A tyrosine on one helix of the target, ribosomal RNA large subunit methyltransferase H from Bacteroidota, touches five side chains of the 68-residue starting minibinder.

Target sequence: MYVYLEQYWKPGLNKPVMKLSIVQVGKTDSRYLNEGLSLYYSRIRKMITLEIITVNTSRDSANKPWAVRKNEEADKIAEQFKKGDIIVLLDEAGEQMDSRSFASFIQKMMNTGPRRIVFIIGGSFGINDELKKSANRIIALSRMTFSHQMVRLLFAEQLYRAFTILKGIPYHHD

Starting binder: HKKTEEEIKAEYKKKYEEVANQSKSPELKKYLLKLGDEVLAKAAGDNLKMILGTVLRFMILMVEEHNK

Predicted starting complex, target first:
């Protein structure tokens, strides 16, 4: 069963083009993970514009205390924000959703008509409190702590799955 | 009667091995089995099937791509 709003995908509707952005810290460091992510992103891009934004901290950051590196990562992430963005932060303390609830959540955000919905995957040091305060929503894939590289995989598949639910494409089973 | 967490993990372990064994690439097979073991060790709780299923679908995708 699925919920579907055709006005975002129908030709001839005079609506702004909306995109999804994923902001992540550092390059994906596994060849196979990077390949799999690229394939999922390609599938999503058939349904909606998707932008992957990778931020990097300087080499100097590797020699600094953990808290300083955490704040530098957060600052680099925040530099990507634009006026009118809906900011969704992925954090294990956030709101957990099943796949249908996540699809509904995306649909509700899209219905407000933003130019961009920005999903944030933090780096190895996590996210700081300032970034949490900037987020419109904080969601969790799991209460279990996964590496930020693994979170990319889990999120990419869940995002694809959410769009298959919204489009009525047979993929998700309850 | 609901399956236990241990039963679910055992089912997915078999599925991971079956899919990884289809790889024509020994390097990919080794990577996927290591990934599967790591996920089986860490996954727990209400979203267990979601996590294990996501990794299974990734394995299928990768094997299909590399077997071309």
């Amino acid at each position: 069963m699925y919920v579907y709003l055709e006005q975002y995908w129908k030709p001839g509707l005079n609506k702004p083009v909306m995109k999804l952005s994923i902001v992540q810290v550092g390059k994906t460091d596994s060849r196979y993970l990077n390949e799999g992510l690229s394939l999922y992103y390609s599938r999503i891009r058939k349904m909606i514009t998707l932008e992957i934004i990778t931020v990097n901290t300087s080499r100097d950051s590797a020699n600094k205390p953990w808290a300083v590196r955490k704040n530098e990562e957060a600052d680099k992430i925040a530099e990507q924000f634009k006026k009118g963005d809906i900011i969704v932060l992925l954090d294990e303390a956030g709101e957990q959703m099943d796949s249908r609830s996540f699809a509904s959540f995306i649909q509700k955000m899209m219905n407000t008509g933003p130019r961009r919905i920005v999903f944030i995957i933090g780096g190895s040091f996590g996210i700081n409190d300032e970034l949490k305060k900037s987020a419109n929503r904080i969601i969790a894939l799991s209460r279990m702590t996964f590496s930020h590289q693994m979170v990319r995989l889990l999120f990419a598949e869940q995002l694809y799955r959410a769009f298959t639910i919204l489009k009525g494409i047979p993929y998700h089973h309850d | 009667h609901k399956k236990t967490e241990e039963e679910i993990k055992a089912e997915y372990k078999k599925k991971y091995e079956e899919v990884a064994n289809q790889s024509k690439s020994p390097e990919l097979k080794k990577y996927l089995l290591k990934l599967g073991d790591e996920v089986l060790a860490k996954a727990a709780g209400d979203n267990l099937k979601m996590i294990l299923g996501t990794v299974l679908r990734f394995m299928i995708l990768m094997v299909e791509e590399h077997n071309k």

That tyrosine is Y32, and the binder meets it and the surrounding site mainly with its second and third helices. All structures and outcomes here are computed, not measured. Each variant is compared with the parent, the best design so far.

## Position 62

In what direction, if any, would M62->E move predicted binding? Downward. The methionine, on the third helix, lies against target Y32 and E35. Glutamate keeps the Y32 contact and hydrogen bonds to the target's G36 backbone, but brings its negative charge close to E35. Repulsion probably contributes, as may the loss of binder L61 and E65 contacts with target L39.

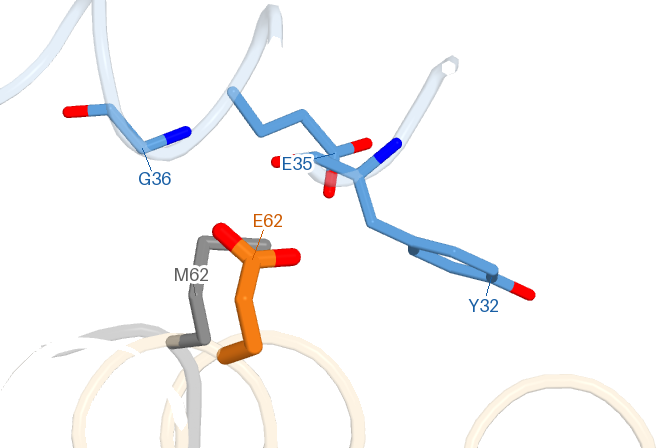
M62->E beside target Y32, E35 and G36, with the old side chain gray, the new one orange and target residues blue. The close-ups each come from a single predicted structure, whose polar contacts are dashed; a bond that most other predictions lack is treated as absent in the text.

## Position 27

Could E27->K cost the binder some of its grip? No, the modelled grip stays about as before. This second-helix glutamate rests on target Y32 and hydrogen bonds to it, whereas lysine only grazes the ring. Those contacts seem dispensable, and the parent stands.

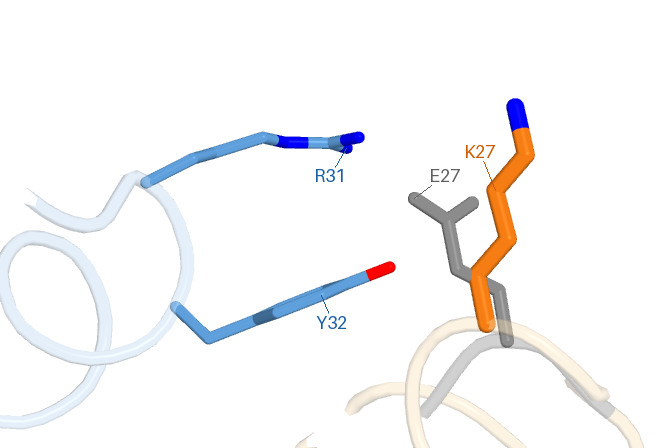
E27->K with target R31 and Y32.

## Position 44

Does A44->G make this a weaker binder? No, predicted binding is essentially unchanged. In the loop between the second and third helices, alanine only brushes target M144, and glycine brushes M144 and S142. The methyl group apparently does little, and the parent is retained.

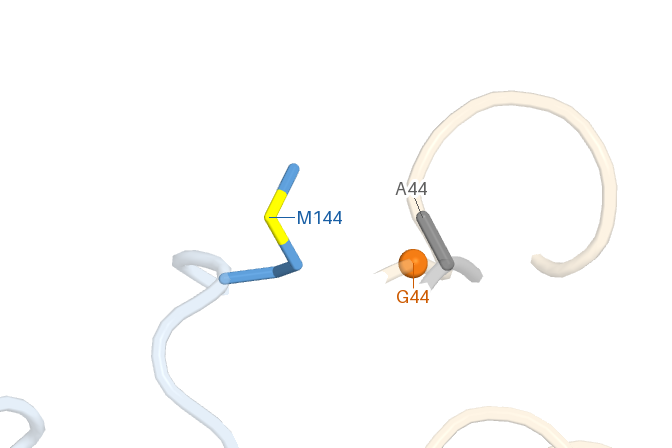
A44->G near target M144.

## Position 65

E65->M: keep or toss? Either, since computed binding hardly moves, so the parent stays. Near the end of the third helix, glutamate leans on target L39, while methionine leans on target E35 instead. It looks like an even trade.

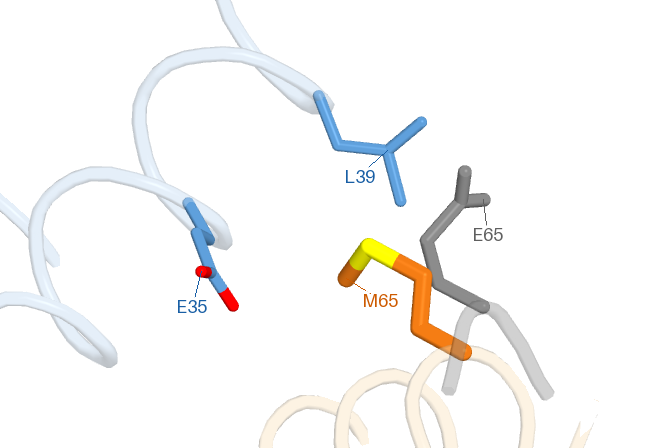
E65->M with target E35 and L39.

## Position 31

What would you expect from Y31->L? Expect weaker binding. The binder's second-helix tyrosine packs against target Y32 and hydrogen bonds to target S30. Leucine keeps the packing but has neither hydroxyl nor aromatic ring, and either loss could matter.

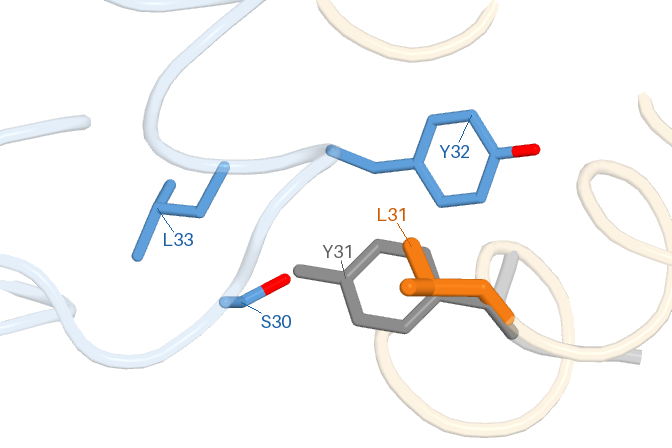
Y31->L with target S30, Y32 and L33.

## Position 42

Which way would K42->R move predicted binding? Neither way, to speak of. Both long, positive side chains reach from the second helix to lie against target F146. Arginine adds a hydrogen bond to the target's T145 backbone without evident benefit, so lysine stays.

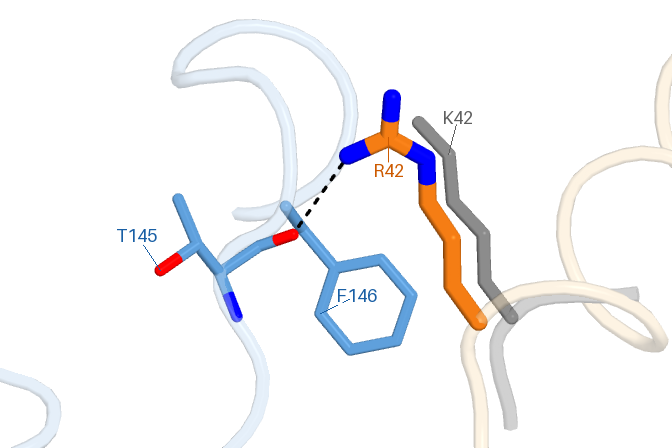
K42->R with target T145 and F146.

## Positions 28, 42 and 61

Could L28->M/K42->R/L61->R cost the binder some grip? Yes, the modelled grip loosens greatly. Positions 28 and 42 keep their partners, target Y32 and F146. On the third helix, L61 lies against target L39 and Y40; arginine loses Y40 and approaches the like-charged target R43. That is a plausible penalty, but this variant cannot apportion the blame.

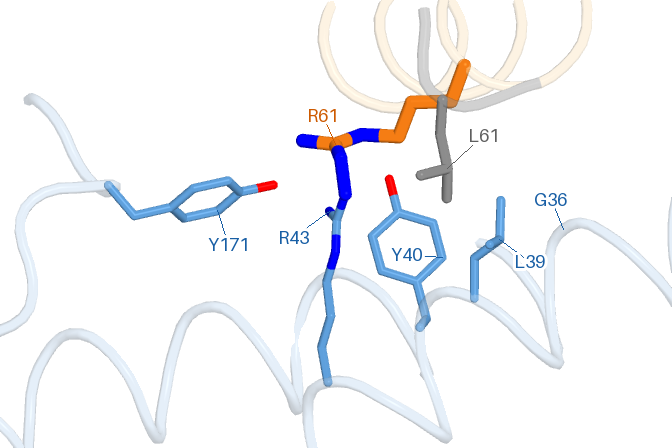
L61->R with target G36, L39, Y40, R43 and Y171.

## Position 28

Does L28->M alone make a weaker binder? Yes, it is predicted to be weaker, though less so than the triple replacement. Both side chains reach from the second helix to target Y32, and binder E38 even gains a contact with target M150. The contacts do not explain the decline; perhaps branched leucine fits the ring better.

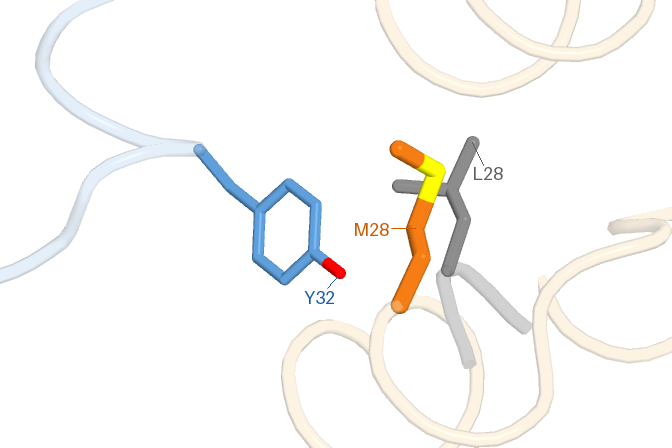
L28->M against target Y32.

## Positions 44, 47 and 65

A44->G/N47->M/E65->Y: keep or toss? Keep; computed binding improves, and this becomes the parent. In the binder's loop, M47 trades asparagine's hydrogen bond to the target's L141 backbone for packing against Q96 and S142. Y65 retains the contact with target L39, and G44 remains peripheral. Binder I51 also gains contact with target L154, and binder T54 a hydrogen bond to target Q158. A44->G does little alone, which points toward the other two replacements, but neither is isolated.

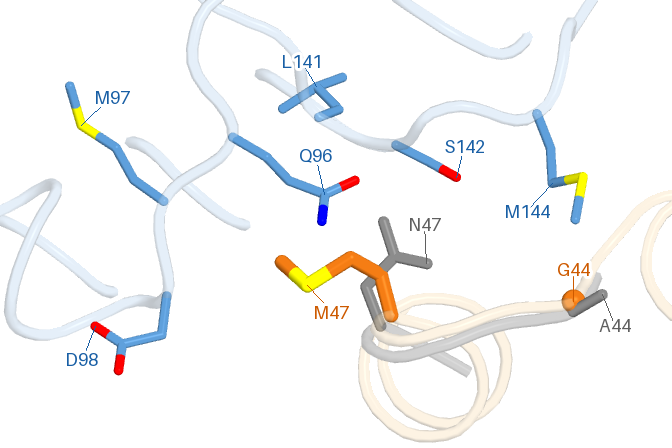
N47->M and A44->G with target Q96, M97, D98, L141, S142 and M144.

## Position 28 again

What would you expect from L28->Y? Expect much weaker binding. Tyrosine still meets target Y32, but binder H66 stops packing on that ring, M62 leaves target E35 and M47 leaves target S142. Despite new contacts elsewhere, the bulkier side chain seems to unsettle the interface.

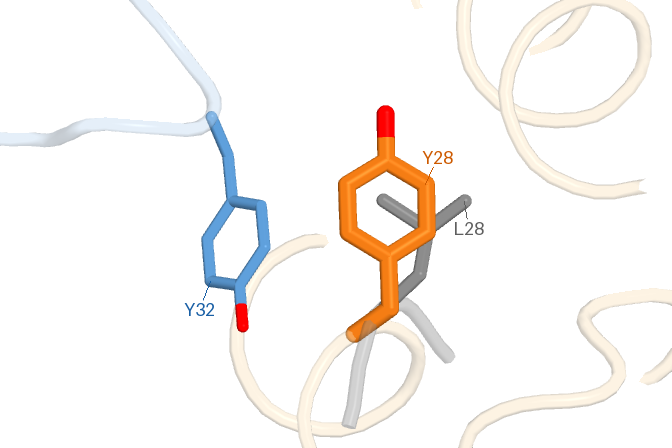
L28->Y against target Y32.

## Position 61

In what direction would L61->F move predicted binding? Downward. Leucine touches target L39 and Y40, while phenylalanine keeps Y40 but swaps L39 for R43. The rigid ring may suit this spot less well than a compact aliphatic group.

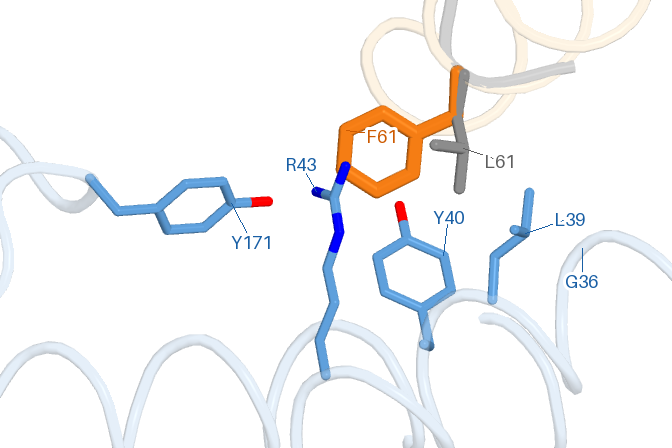
L61->F with target G36, L39, Y40, R43 and Y171.

## Back to position 28

Could L28->K cost the binder some grip? Yes, the modelled grip loosens. Lysine keeps the contact with target Y32 and adds a salt bridge to target E35, but binder H66 loses both its Y32 packing and its E35 hydrogen bond. With methionine and tyrosine also falling short, leucine's particular shape probably matters here.

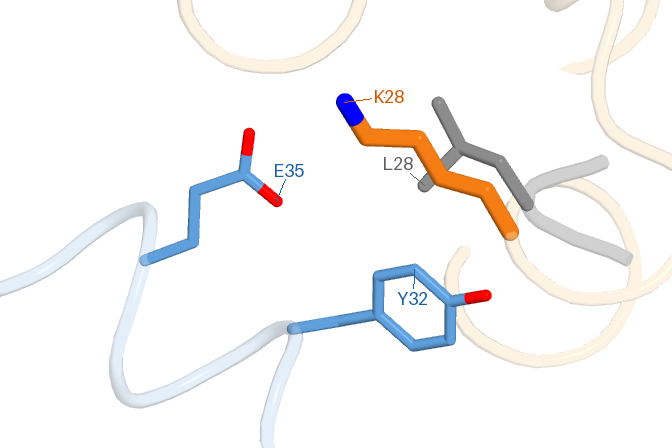
L28->K with target Y32 and E35.

## Position 39

Does V39->F make this a weaker binder? No, it is predicted to be stronger and becomes the parent. From the second helix, valine scarcely reaches target F146. Phenylalanine settles against target F146, M150, L153 and L154, and binder K42 gains contact with M150 as binder L35 loses it. The ring probably covers a hydrophobic patch that valine is too short to fill.

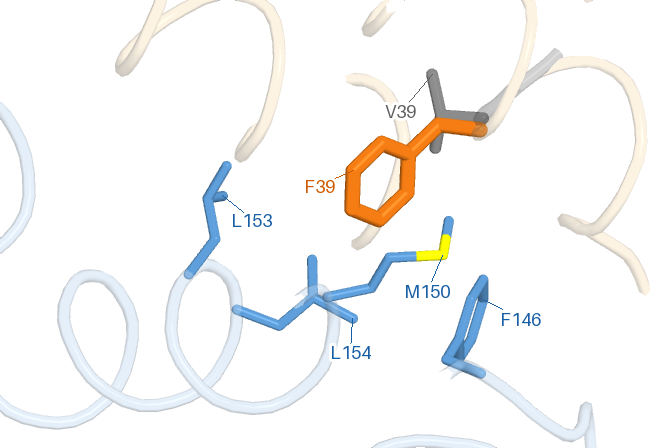
V39->F with target F146, M150, L153 and L154.

## Position 54

T54->S: keep or toss? Keep; computed binding improves, giving a new parent. On the third helix, both side chains hydrogen bond to target E157 and Q158. Serine lacks threonine's methyl group and gives up contact with target L154, while binder M50 gains target D98 and binder E27 engages target R31 and Y32. A smaller hydroxyl-bearing residue may let the helix seat more comfortably.

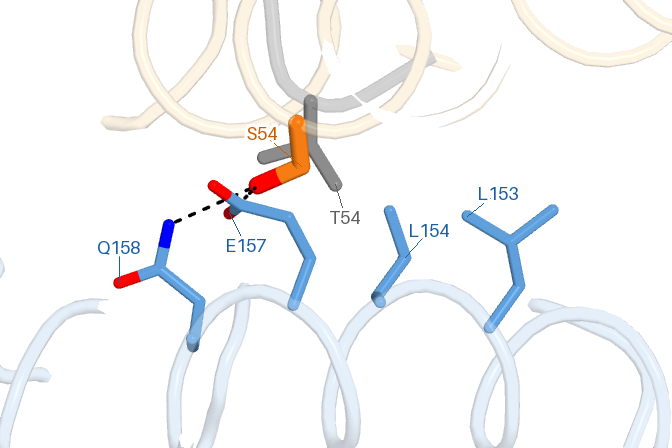
T54->S with target L153, L154, E157 and Q158.

## Positions 39, 44 and 54

What would you expect from F39->V/G44->A/S54->I? Expect much weaker binding. Valine abandons the hydrophobic patch, and alanine again only skims target M144. Isoleucine presses on target L154, E157 and Q158 but cannot make serine's hydrogen bonds. Undoing the earlier gain at position 39 probably contributes, so isoleucine's own share is uncertain.

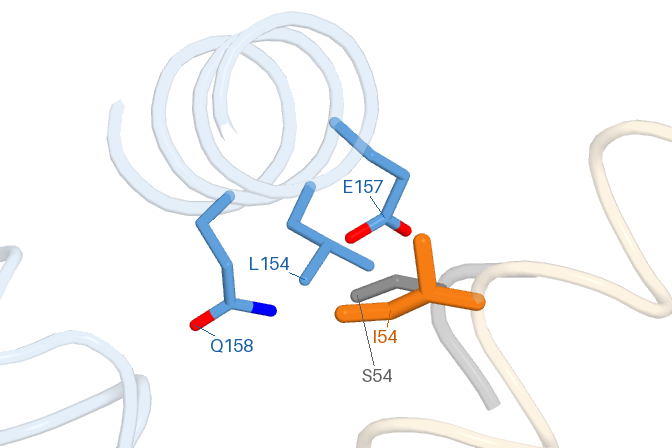
S54->I with target L154, E157 and Q158.

## Position 54 again

Which way would S54->N move predicted binding? Sharply downward. Asparagine keeps the hydrogen bond to target E157 but loses the one to Q158. Binder M50 and I51 both come away from target L141, and M50 also leaves target D98. Polarity alone seems insufficient, since the larger amide may crowd this spot.

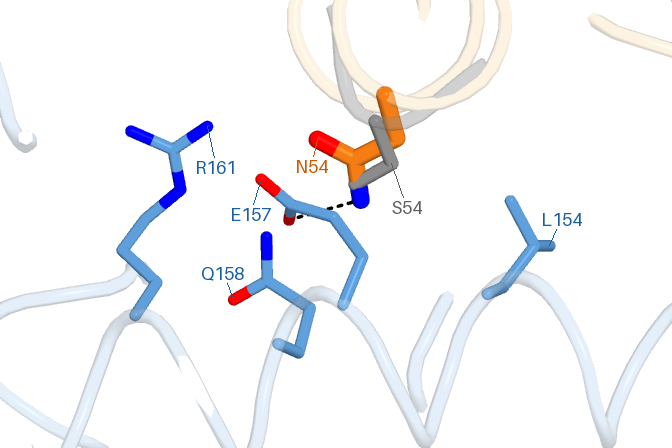
S54->N with target L154, E157, Q158 and R161.

## Position 58

Could F58->Y cost the binder some grip? No, the modelled grip is about the same, and the parent is retained. Both rings extend from the third helix to target G36, Y40 and L153. Tyrosine adds a hydrogen bond to the target's Y32 backbone but loses target L33, and binder L35 leaves target L153. The gains and losses may cancel.

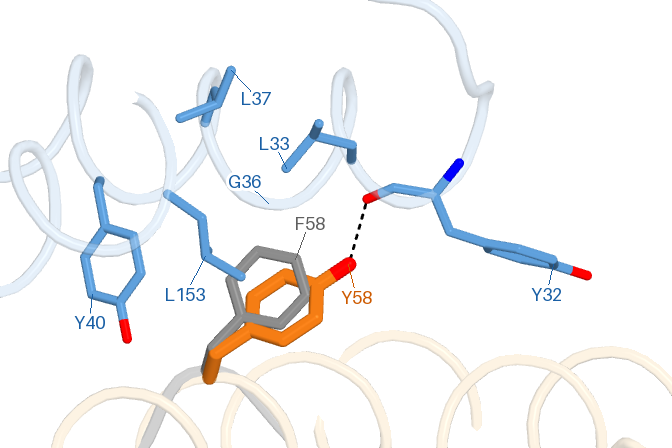
F58->Y with target Y32, L33, G36, L37, Y40 and L153.

## The resulting binder

The best design carries V39->F/A44->G/N47->M/T54->S/E65->Y. Its interface is modelled with confidence, and it is predicted to bind far better than the starting binder.

Final binder: HKKTEEEIKAEYKKKYEEVANQSKSPELKKYLLKLGDEFLAKAGGDMLKMILGSVLRFMILMVEYHNK

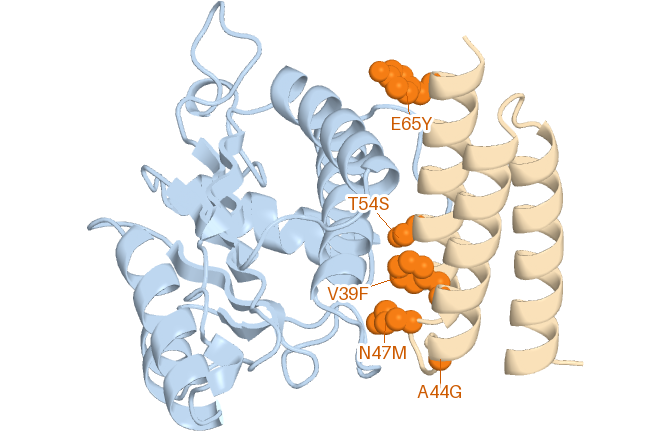
The whole final complex, with the target pale blue, the binder pale orange and side chains that differ from the start as orange spheres.

## What this target wants

The predictions favor a large hydrophobic ring at binder position 39, covering target F146, M150, L153 and L154, and a small hydroxyl at position 54, bonding to target E157 and Q158. Serine does best there, ahead of threonine and far ahead of asparagine.

Around target Y32, they favor binder L28, Y31 and M62. The binder also needs leucine's fit at position 61, against target L39 and Y40, while either phenylalanine or tyrosine serves at 58. Binder M47 and Y65 are supported only as part of a combination, and positions 27, 42 and 44 tolerate the replacements tried.

The models argue against a negative charge at binder position 62 beside target E35, extra bulk at 54 or 61, and methionine, tyrosine or lysine at 28. A positive charge near target R43 is also suspect. Adding a hydrogen bond or salt bridge does not by itself improve predicted binding, particularly when neighboring packing is lost.